The starting point is a nanobody, a single-domain antibody fragment, already placed against a heavy-metal-associated domain-containing protein from Flavobacteriaceae. Both the structures and the binding outcomes described here are computed, not measured at the bench.

Target sequence: MTVITENVIPGNHGRIFTTNVNEDAQMEAVKSVVEKIVGVKDVVLINEVFPKEFIVHTVKLVNNDTIEKAVSSLGVKAIPKGIFPLFTL

Starting binder sequence: EVQLVESGGGLVQPGGSLRLSCTASGMSDYYLKIGWYRQAPGNQRELAATIYSYDDIQYADSVKGRFTISRDKNTVYLQMNSLKPEDTAVYYCHLLMETYYRPPLQYWGQGTQVTVSS

The predicted pose of the binder on its target:
Amino acid sequence: MTVITENVIPGNHGRIFTTNVNEDAQMEAVKSVVEKIVGVKDVVLINEVFPKEFIVHTVKLVNNDTIEKAVSSLGVKAIPKGIFPLFTL
Amino acid sequence: EVQLVESGGGLVQPGGSLRLSCTASGMSDYYLKIGWYRQAPGNQRELAATIYSYDDIQYADSVKGRFTISRDKNTVYLQMNSLKPEDTAVYYCHLLMETYYRPPLQYWGQGTQVTVSS
């Protein structure tokens, strides 16, 4: 059993966040700050929809609020949504 | 190959109802989200309603209480009640799937026109 949607993203998982961002350049800033968080492997941007979204991939446990605080410094609100395990070959 | 086929659009008077369906052929049992975005001329494709993995549902504020999204296996439905002229748009089915290779794969339907006009 996983405590996943309220507080944390387990290692080796992905999570989608919705945002209030309108501009592609601001999403690049979001990617830059979130990728610096310990445990974050990669950030994938989904810019072609509104509201814009991003996906965080983890290598170890990351708290949701760490991500939310990091993007709030840019004036961005991110809301955690779907979480999923990452698969490898 | 994944393909999304929408149906159910049309012309309806204000206050009317429509039910959209989208069948995702070739979809794996695993998905990140599936749902509906809509686009009026001059706008971006904007959220109407979507189901994320583990059945977390999101609606645009403008449709809450009027639209209901549901899924039966590989078919997603959008029940649209109390339709208003501002709901006029092309409605696109959108599927986001995890893959071994990144980034995740996105699939879009061809779109179905919904027109709300007296």

Residues are numbered sequentially along each chain, so the binder's numbers don't follow an antibody scheme. In the starting model, all three of the binder's loops (CDR1, CDR2 and CDR3) reach the target. From CDR1, binder Leu32 rests on target Phe84 while Lys33 forms a salt bridge with target Glu53. From CDR2, Tyr52 lies against target Ile16, Lys81 and Gly82 and hydrogen-bonds to Glu53, with Tyr54 on Ile83 beside it. CDR3 covers the other side: Leu96 on Ile46, Glu98 on Phe84, Tyr100 around Phe87, Pro104 on Val44 and Ile55, and Gln106 hydrogen-bonded to Glu48. Arg102 has mixed company, with target Asp42 and His57 as partners but the like-charged Lys41 close by. The framework helps too, as the backbones of Arg45 and Leu47 hydrogen-bond with the backbone of target Phe50. Each step below edits the best design so far, called the reference.

Under Leu32Ile + Lys33Asp + Glu98Trp, the interface with the target is predicted to become much weaker, so the reference stays as it is. The old side chains touched Phe84 (Leu32 and Glu98) and paired with Glu53 (Lys33). With the edits in place, the model finds no placement it can trust. One likely factor is charge: Asp33 would put a negative group where a positive one had been facing target Glu53. The three edits came together, so their shares can't be separated.

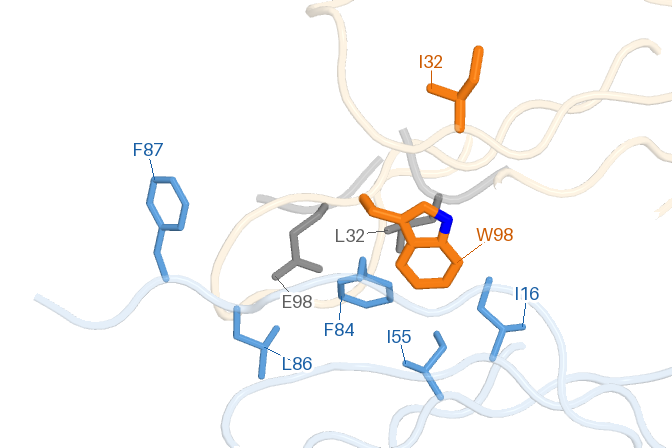
Leu32Ile and Glu98Trp near target Ile16, Ile55, Phe84, Leu86 and Phe87, with the old side chains in gray, the new ones in orange and the target's residues in blue. Here and below, any dashes link polar atoms that lie close in one sampled model; the text goes by what most predictions agree on, which may be fewer bonds.

Should the binder carry Asp56Glu + Arg102Tyr, its affinity for the target is predicted to rise by a large margin, and this pair becomes the new reference. Asp56, in CDR2, had almost no contact with target Lys81, whereas Glu56 forms a salt bridge with it. In CDR3, Arg102 gives up its salt bridge to Asp42 and its hydrogen bond to His57, and Tyr102 instead lies against Asp42, Val44 and His57. The change also takes a positive charge away from target Lys41, which may help. Which edit matters more is unknown.

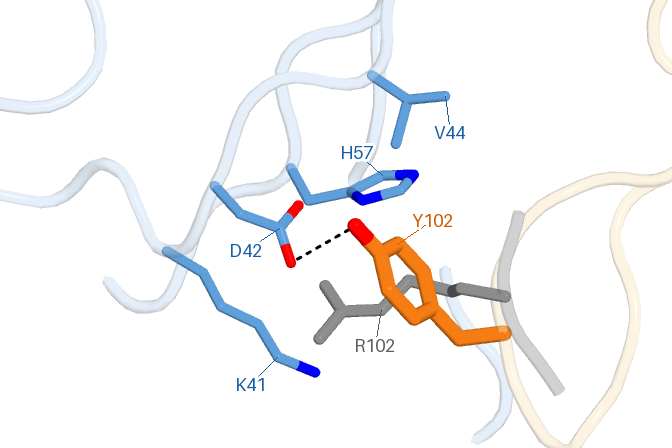
Arg102Tyr beside target Lys41, Asp42, Val44 and His57.

Predicted affinity for the target after Tyr52Asp + Tyr54Leu: greatly reduced. The reference is kept. Both CDR2 tyrosines were in use, Tyr52 across Ile16, Lys81 and Gly82 with a hydrogen bond to Glu53, and Tyr54 on Ile83. The variant has no dependable pose. Asp52 would bring a negative charge toward target Glu53 and remove an aromatic ring, a plausible source of trouble, though Tyr54Leu may share the blame.

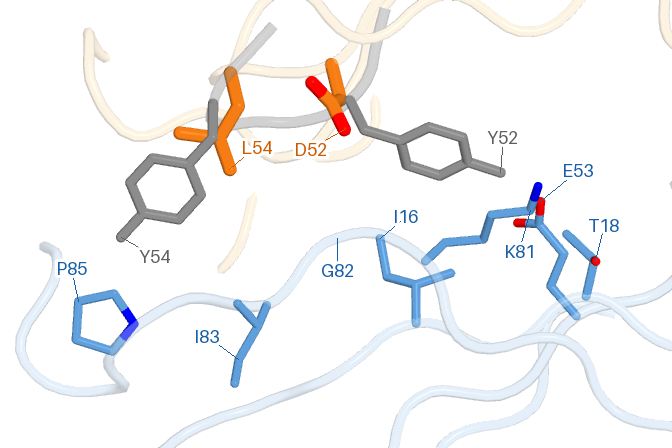
Tyr52Asp and Tyr54Leu near target Ile16, Thr18, Glu53, Lys81, Gly82, Ile83 and Pro85.

The Tyr30Leu + Tyr52Arg + Tyr102Phe variant's affinity for the target is estimated to be far lower than that of the reference, which carries on unchanged. Tyr30 had been resting on target Phe87, Tyr52 held its CDR2 spot, and Tyr102 sat by Asp42, Val44 and His57. Again the modelled complex is too uncertain to read new contacts from. Arg52 would swap an aromatic ring for a positive charge near target Lys81, which could hurt, but no single edit can be singled out.

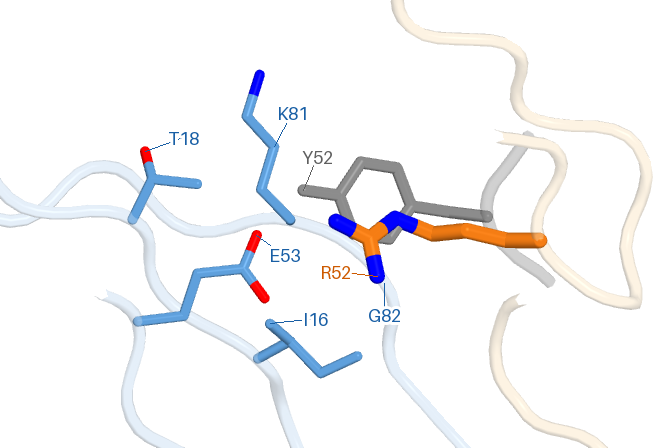
Tyr52Arg near target Ile16, Thr18, Glu53, Lys81 and Gly82.

Leu32Phe + Tyr52Phe on the binder: predicted binding far down vs. the reference, so neither edit is kept. This time the contacts can be read. Phe32 reaches more of the target than Leu32 did, touching Ile16 and Ile55 as well as Phe84. Phe52 keeps its place against Ile16, Lys81 and Gly82 but, lacking tyrosine's hydroxyl, has no hydrogen bond to Glu53. That lost bond may contribute, yet it hardly seems enough for so large a drop, and the contacts leave the rest unexplained.

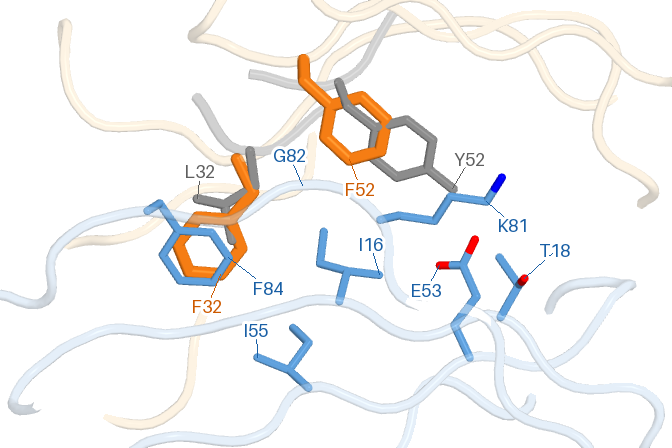
Leu32Phe and Tyr52Phe near target Ile16, Thr18, Glu53, Ile55, Lys81, Gly82 and Phe84.

Under Leu32Ile + Tyr101Leu + Pro103Val, the interface with the target is predicted to become stronger, and all three edits join the reference. Ile32 adds target Ile16 to the Phe84 contact that Leu32 already had. Positions 101 and 103, both in CDR3, have no steady target contact before or after. Around them, Glu98 gains a hydrogen bond to His57, while Tyr102 moves off His57 and onto Leu86. The extra greasy contact at Ile32 fits a gain, but the trio came as a package and the credit stays shared.

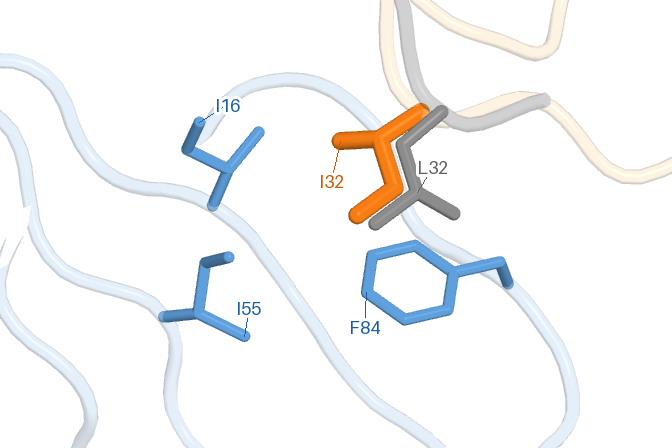
Leu32Ile near target Ile16, Ile55 and Phe84.

Should the binder carry Thr99Leu + Pro104Tyr, its affinity for the target is predicted to fall, and the reference stands. Residue 99 makes no steady contact in either version. Pro104 sat on Val44 and Ile55; Tyr104 keeps Ile55, leaves Val44, and picks up Phe84 and His57, including a hydrogen bond to His57. Meanwhile Glu98 loses its own hydrogen bond to His57. The larger, polar tyrosine may be displacing a neighbor that already worked well there, though Thr99Leu could also play a part.

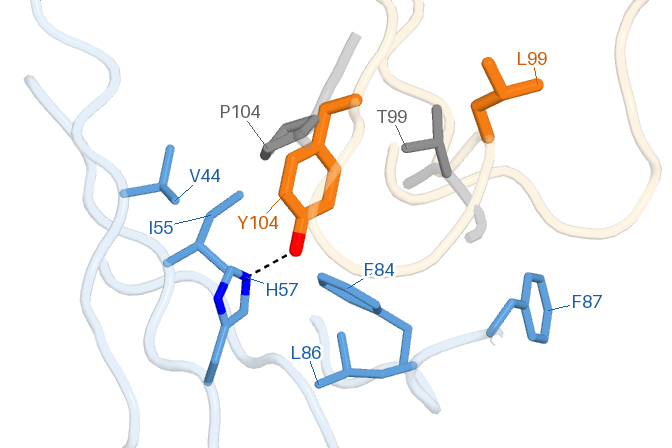
Thr99Leu and Pro104Tyr near target Val44, Ile55, His57, Phe84, Leu86 and Phe87.

Predicted affinity for the target after Tyr30Phe + Ile32Ala + Pro104Leu: reduced. None of the three is adopted. Phe30 still rests on Phe87, but the small Ala32 keeps only Phe84 and loses Ile16. Leu104 trades Ile55 for Leu86 while staying on Val44. The whole binder shifts, and both the Lys33 salt bridge to Glu53 and the Leu47 backbone hydrogen bond to Phe50 disappear. Less greasy surface at position 32 may be part of the cause, but the edits aren't separated.

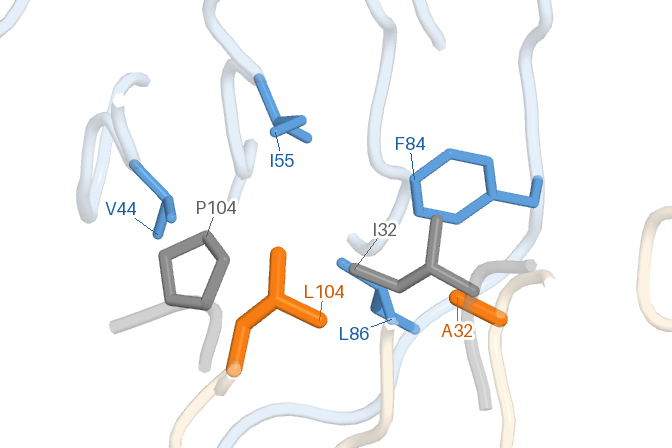
Ile32Ala and Pro104Leu near target Val44, Ile55, Phe84 and Leu86, with the old binder laid onto the new pose.

The Glu98His + Tyr102Gln variant's affinity for the target is estimated to be close to that of the reference, which is retained. Glu98 had a hydrogen bond to His57 and touched His57 and Phe84; His98 leans on Phe84 and Phe87 instead. Tyr102 had been against Lys41, Leu86 and Phe87, with a hydrogen bond to the backbone of Phe87, and Gln102 makes no steady contact at all. The aromatic His98 may offset some of what is lost, so this pair of positions looks more forgiving than its contacts suggest.

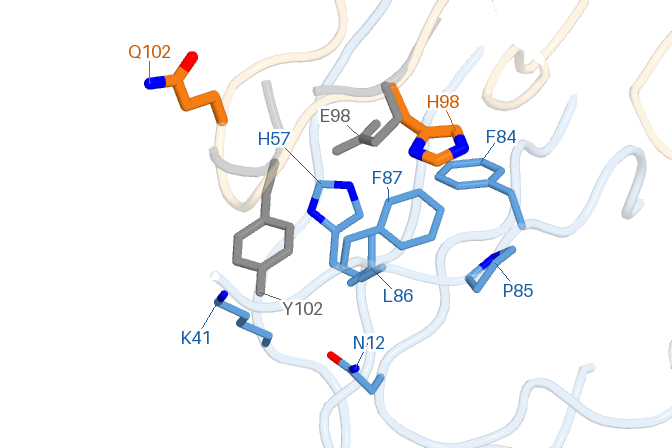
Glu98His and Tyr102Gln near target Asn12, Lys41, His57, Phe84, Pro85, Leu86 and Phe87.

Tyr52His + Glu98Gln + Tyr102Ala on the binder: predicted binding down vs. the reference, which remains in place. His52 keeps only Gly82 from the old Tyr52 set. Gln98 exchanges His57 for Phe87 and a hydrogen bond to the backbone of Pro85, and Ala102 is left with little more than a brush against His57. The salt bridge from Glu56 to Lys81 goes as well. Shrinking two tyrosines probably costs contact surface, though the step can't say which edit costs most.

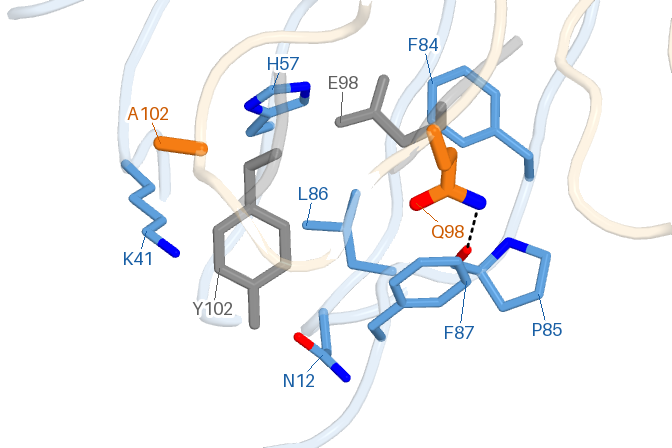
Glu98Gln and Tyr102Ala near target Asn12, Lys41, His57, Phe84, Pro85, Leu86 and Phe87.

Under Tyr52Glu + Tyr100Asn, the interface with the target is predicted to become much weaker, and the reference is untouched. Glu52 swaps Tyr52's broad contact for a single hydrogen bond to the backbone of Gly82. Asn100 has only a faint hold near Phe87 and Leu89, where Tyr100 had rested on Phe87. Glu56 loses Lys81, and Ser53 loses its hydrogen bond to the backbone of Ile83. A second acid close to target Glu53 is a likely problem, with Tyr100Asn possibly adding to it.

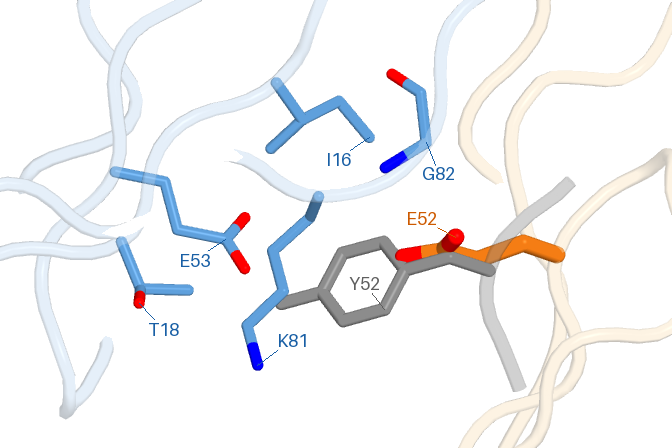
Tyr52Glu near target Ile16, Thr18, Glu53, Lys81 and Gly82.

Should the binder carry Tyr52Asn, its affinity for the target is predicted to fall, so Tyr52 stays in the reference. Here position 52 is tested alone. Asn52 retains just a weak touch on Gly82, giving up Ile16, Lys81 and the hydrogen bond to Glu53. Its neighbors loosen too, with Tyr54 coming off Ile83 and Ser53 losing its hydrogen bond there. Asparagine is polar but small and has no ring, which probably explains much of the loss.

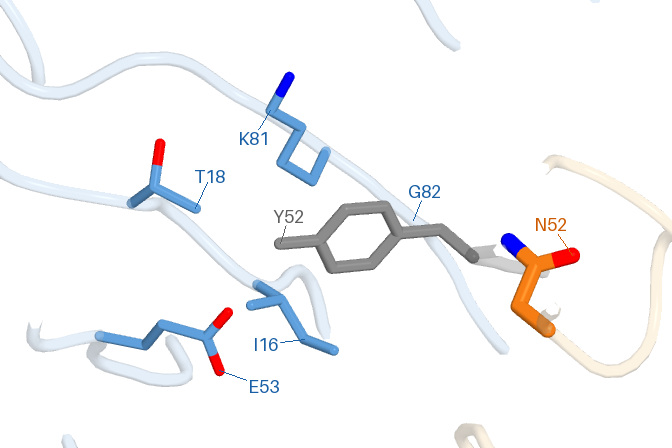
Tyr52Asn near target Ile16, Thr18, Glu53, Lys81 and Gly82.

Predicted affinity for the target after Thr99Ile: improved. This single edit becomes part of the reference. Neither Thr99 nor Ile99 touches the target steadily, so any effect must be indirect. Nearby, Leu101 settles on Leu86 and Tyr102 returns to His57, while Tyr100 comes away from Phe87 and Tyr102 loses its hydrogen bond to that residue's backbone. The greasier side chain may favor a slightly different loop arrangement, but the contacts alone don't settle it.

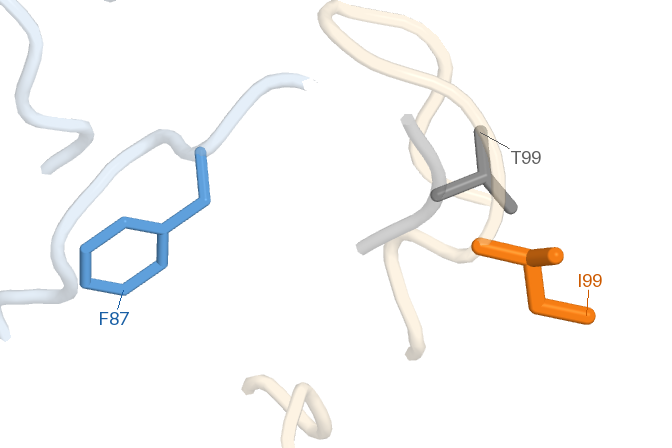
Thr99Ile, with target Phe87 as the nearby residue.

The Tyr100Arg variant's affinity for the target is estimated to be close to that of the reference, so Tyr100 is left alone. In the current reference Tyr100 no longer has a steady target contact, and Arg100 doesn't find one either. With nothing lost and nothing gained at the interface, a flat prediction makes sense.

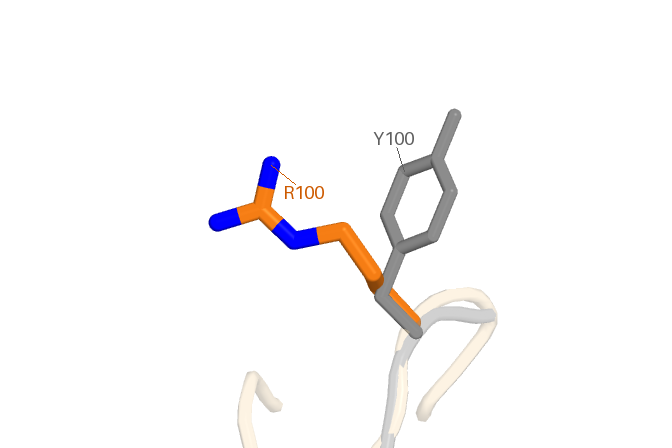
Tyr100Arg, with no target residue close enough to be drawn.

Lys33Glu + Glu98Gln + Pro104Tyr on the binder: predicted binding far down vs. the reference, and the design goes back to it. The originals were the Lys33 salt bridge to Glu53, Glu98 at His57 and Phe84, and Pro104 on Val44 and Ile55. The variant's pose is too unsure to assign replacements. Glu33 would set acid against acid at target Glu53, which may well matter most, but the grouping prevents proof.

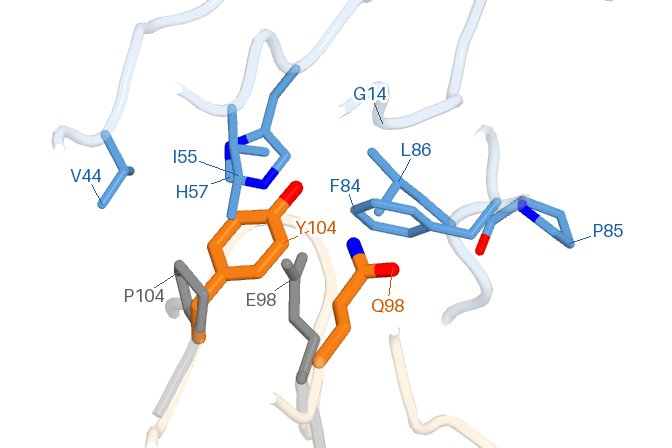
Glu98Gln and Pro104Tyr near target Gly14, Val44, Ile55, His57, Phe84, Pro85 and Leu86, with the variant laid onto the earlier design's pose.

Under Glu98Gln, the interface with the target is predicted to become weaker, and Glu98 keeps its place. Tested alone, Gln98 still hydrogen-bonds to His57 and still rests on Phe84, so the local change is small. Farther off, Ser53 loses its hydrogen bond to the backbone of Ile83, Glu56 leaves Lys81, and Tyr102 leaves Leu86. The edit removes a negative charge, but the contacts don't show clearly why that should reach so far.

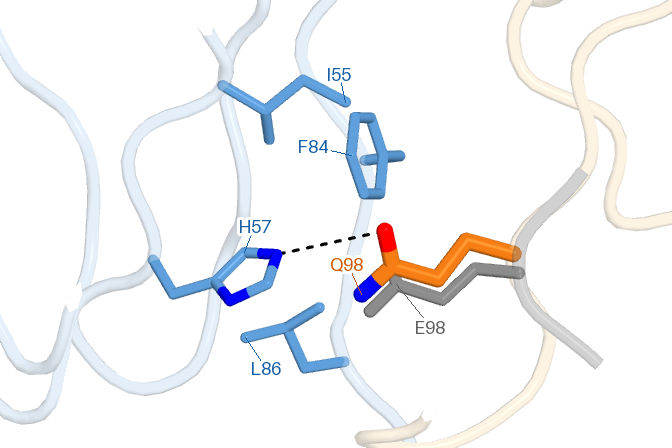
Glu98Gln near target Ile55, His57, Phe84 and Leu86.

Should the binder carry Gln106Asn, its affinity for the target is predicted to fall, so the reference retains Gln106. That residue hydrogen-bonds to target Glu48, and Asn106 makes no steady contact. Tyr102 gains a hydrogen bond to target Asn12, which doesn't appear to make up for it. Asparagine has the same amide group on a shorter side chain, so it probably can't reach Glu48.

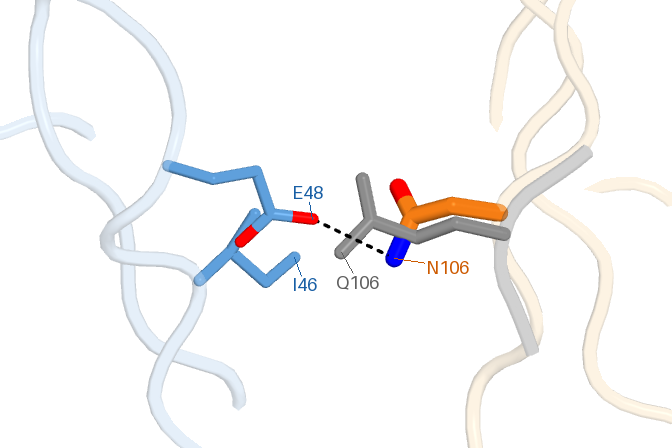
Gln106Asn near target Ile46 and Glu48.

Predicted affinity for the target after Gln58Asp + Glu98Gln + Pro104Tyr: reduced. The reference doesn't change. Asp58 does gain a salt bridge to Lys81, where Gln58 had little contact. Tyr104 again reaches Ile55, His57 and Phe84, with a hydrogen bond to His57, but Gln98 is left with only Phe87, and Tyr52 loses its hydrogen bond to Glu53. Since Glu98Gln alone was already predicted to weaken binding, it may contribute here, and the new salt bridge evidently doesn't rescue the set.

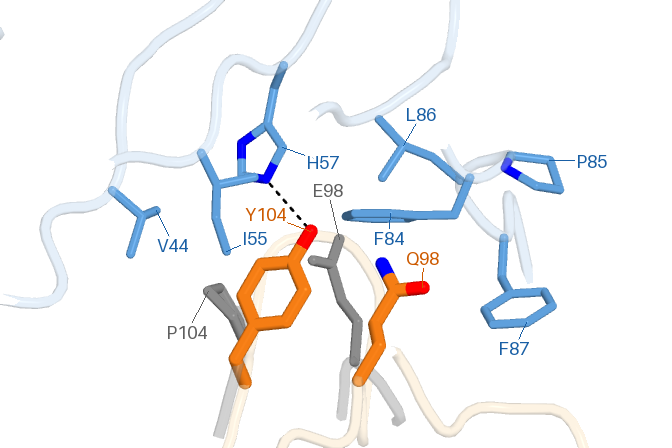
Glu98Gln and Pro104Tyr near target Val44, Ile55, His57, Phe84, Pro85, Leu86 and Phe87.

That leaves the Thr99Ile design as the overall best. Relative to the start it carries Leu32Ile, Asp56Glu, Thr99Ile, Tyr101Leu, Arg102Tyr and Pro103Val, and it is predicted to bind far better than the starting nanobody, with a confidently modelled interface.

Best design sequence: EVQLVESGGGLVQPGGSLRLSCTASGMSDYYIKIGWYRQAPGNQRELAATIYSYDEIQYADSVKGRFTISRDKNTVYLQMNSLKPEDTAVYYCHLLMEIYLYVPLQYWGQGTQVTVSS

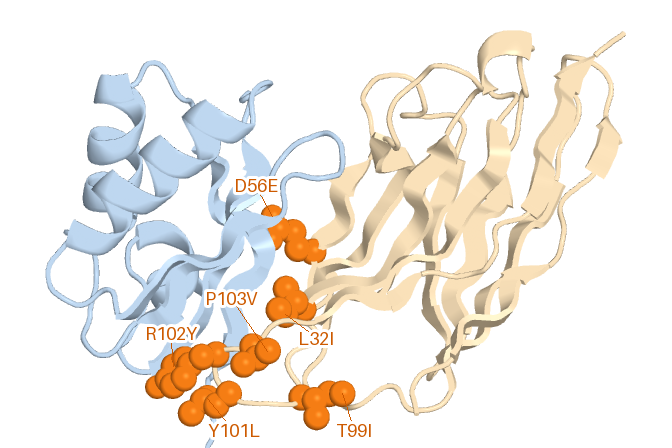
The whole complex of the best design, with the target in pale blue, the binder in pale orange and the side chains that differ from the start as orange spheres.

What does this target want from a binder? The predictions most consistently favor tyrosine at position 52, where an aromatic ring covers Ile16, Lys81 and Gly82 and a polar group reaches Glu53. Every replacement there came with a predicted loss, and asparagine did so on its own. At position 33 they favor a positive charge facing Glu53; both acids tried there belonged to groups that fell sharply. Acidic side chains close to Glu53 are best avoided. Near Lys81, an acid at position 56 looks useful, though it arrived together with Arg102Tyr.

In CDR3, glutamine at 106 suits Glu48, and its shorter cousin doesn't. Glutamate at 98 is favored over glutamine, but histidine there, paired with Gln102, held level, so the position isn't strict. Proline at 104 fits Val44 and Ile55, and the tyrosine and leucine versions appeared only in groups predicted to be weaker. Position 102 improved when arginine gave way to tyrosine alongside Asp56Glu, yet its exact needs remain open. Isoleucine at 32 sits well on Ile16 and Phe84, with its own share of the gain untested. Finally, a residue needn't touch the target to matter: isoleucine at 99 is predicted to help without steady contact, while position 100, also without contact in the best design, seems free to vary between tyrosine and arginine.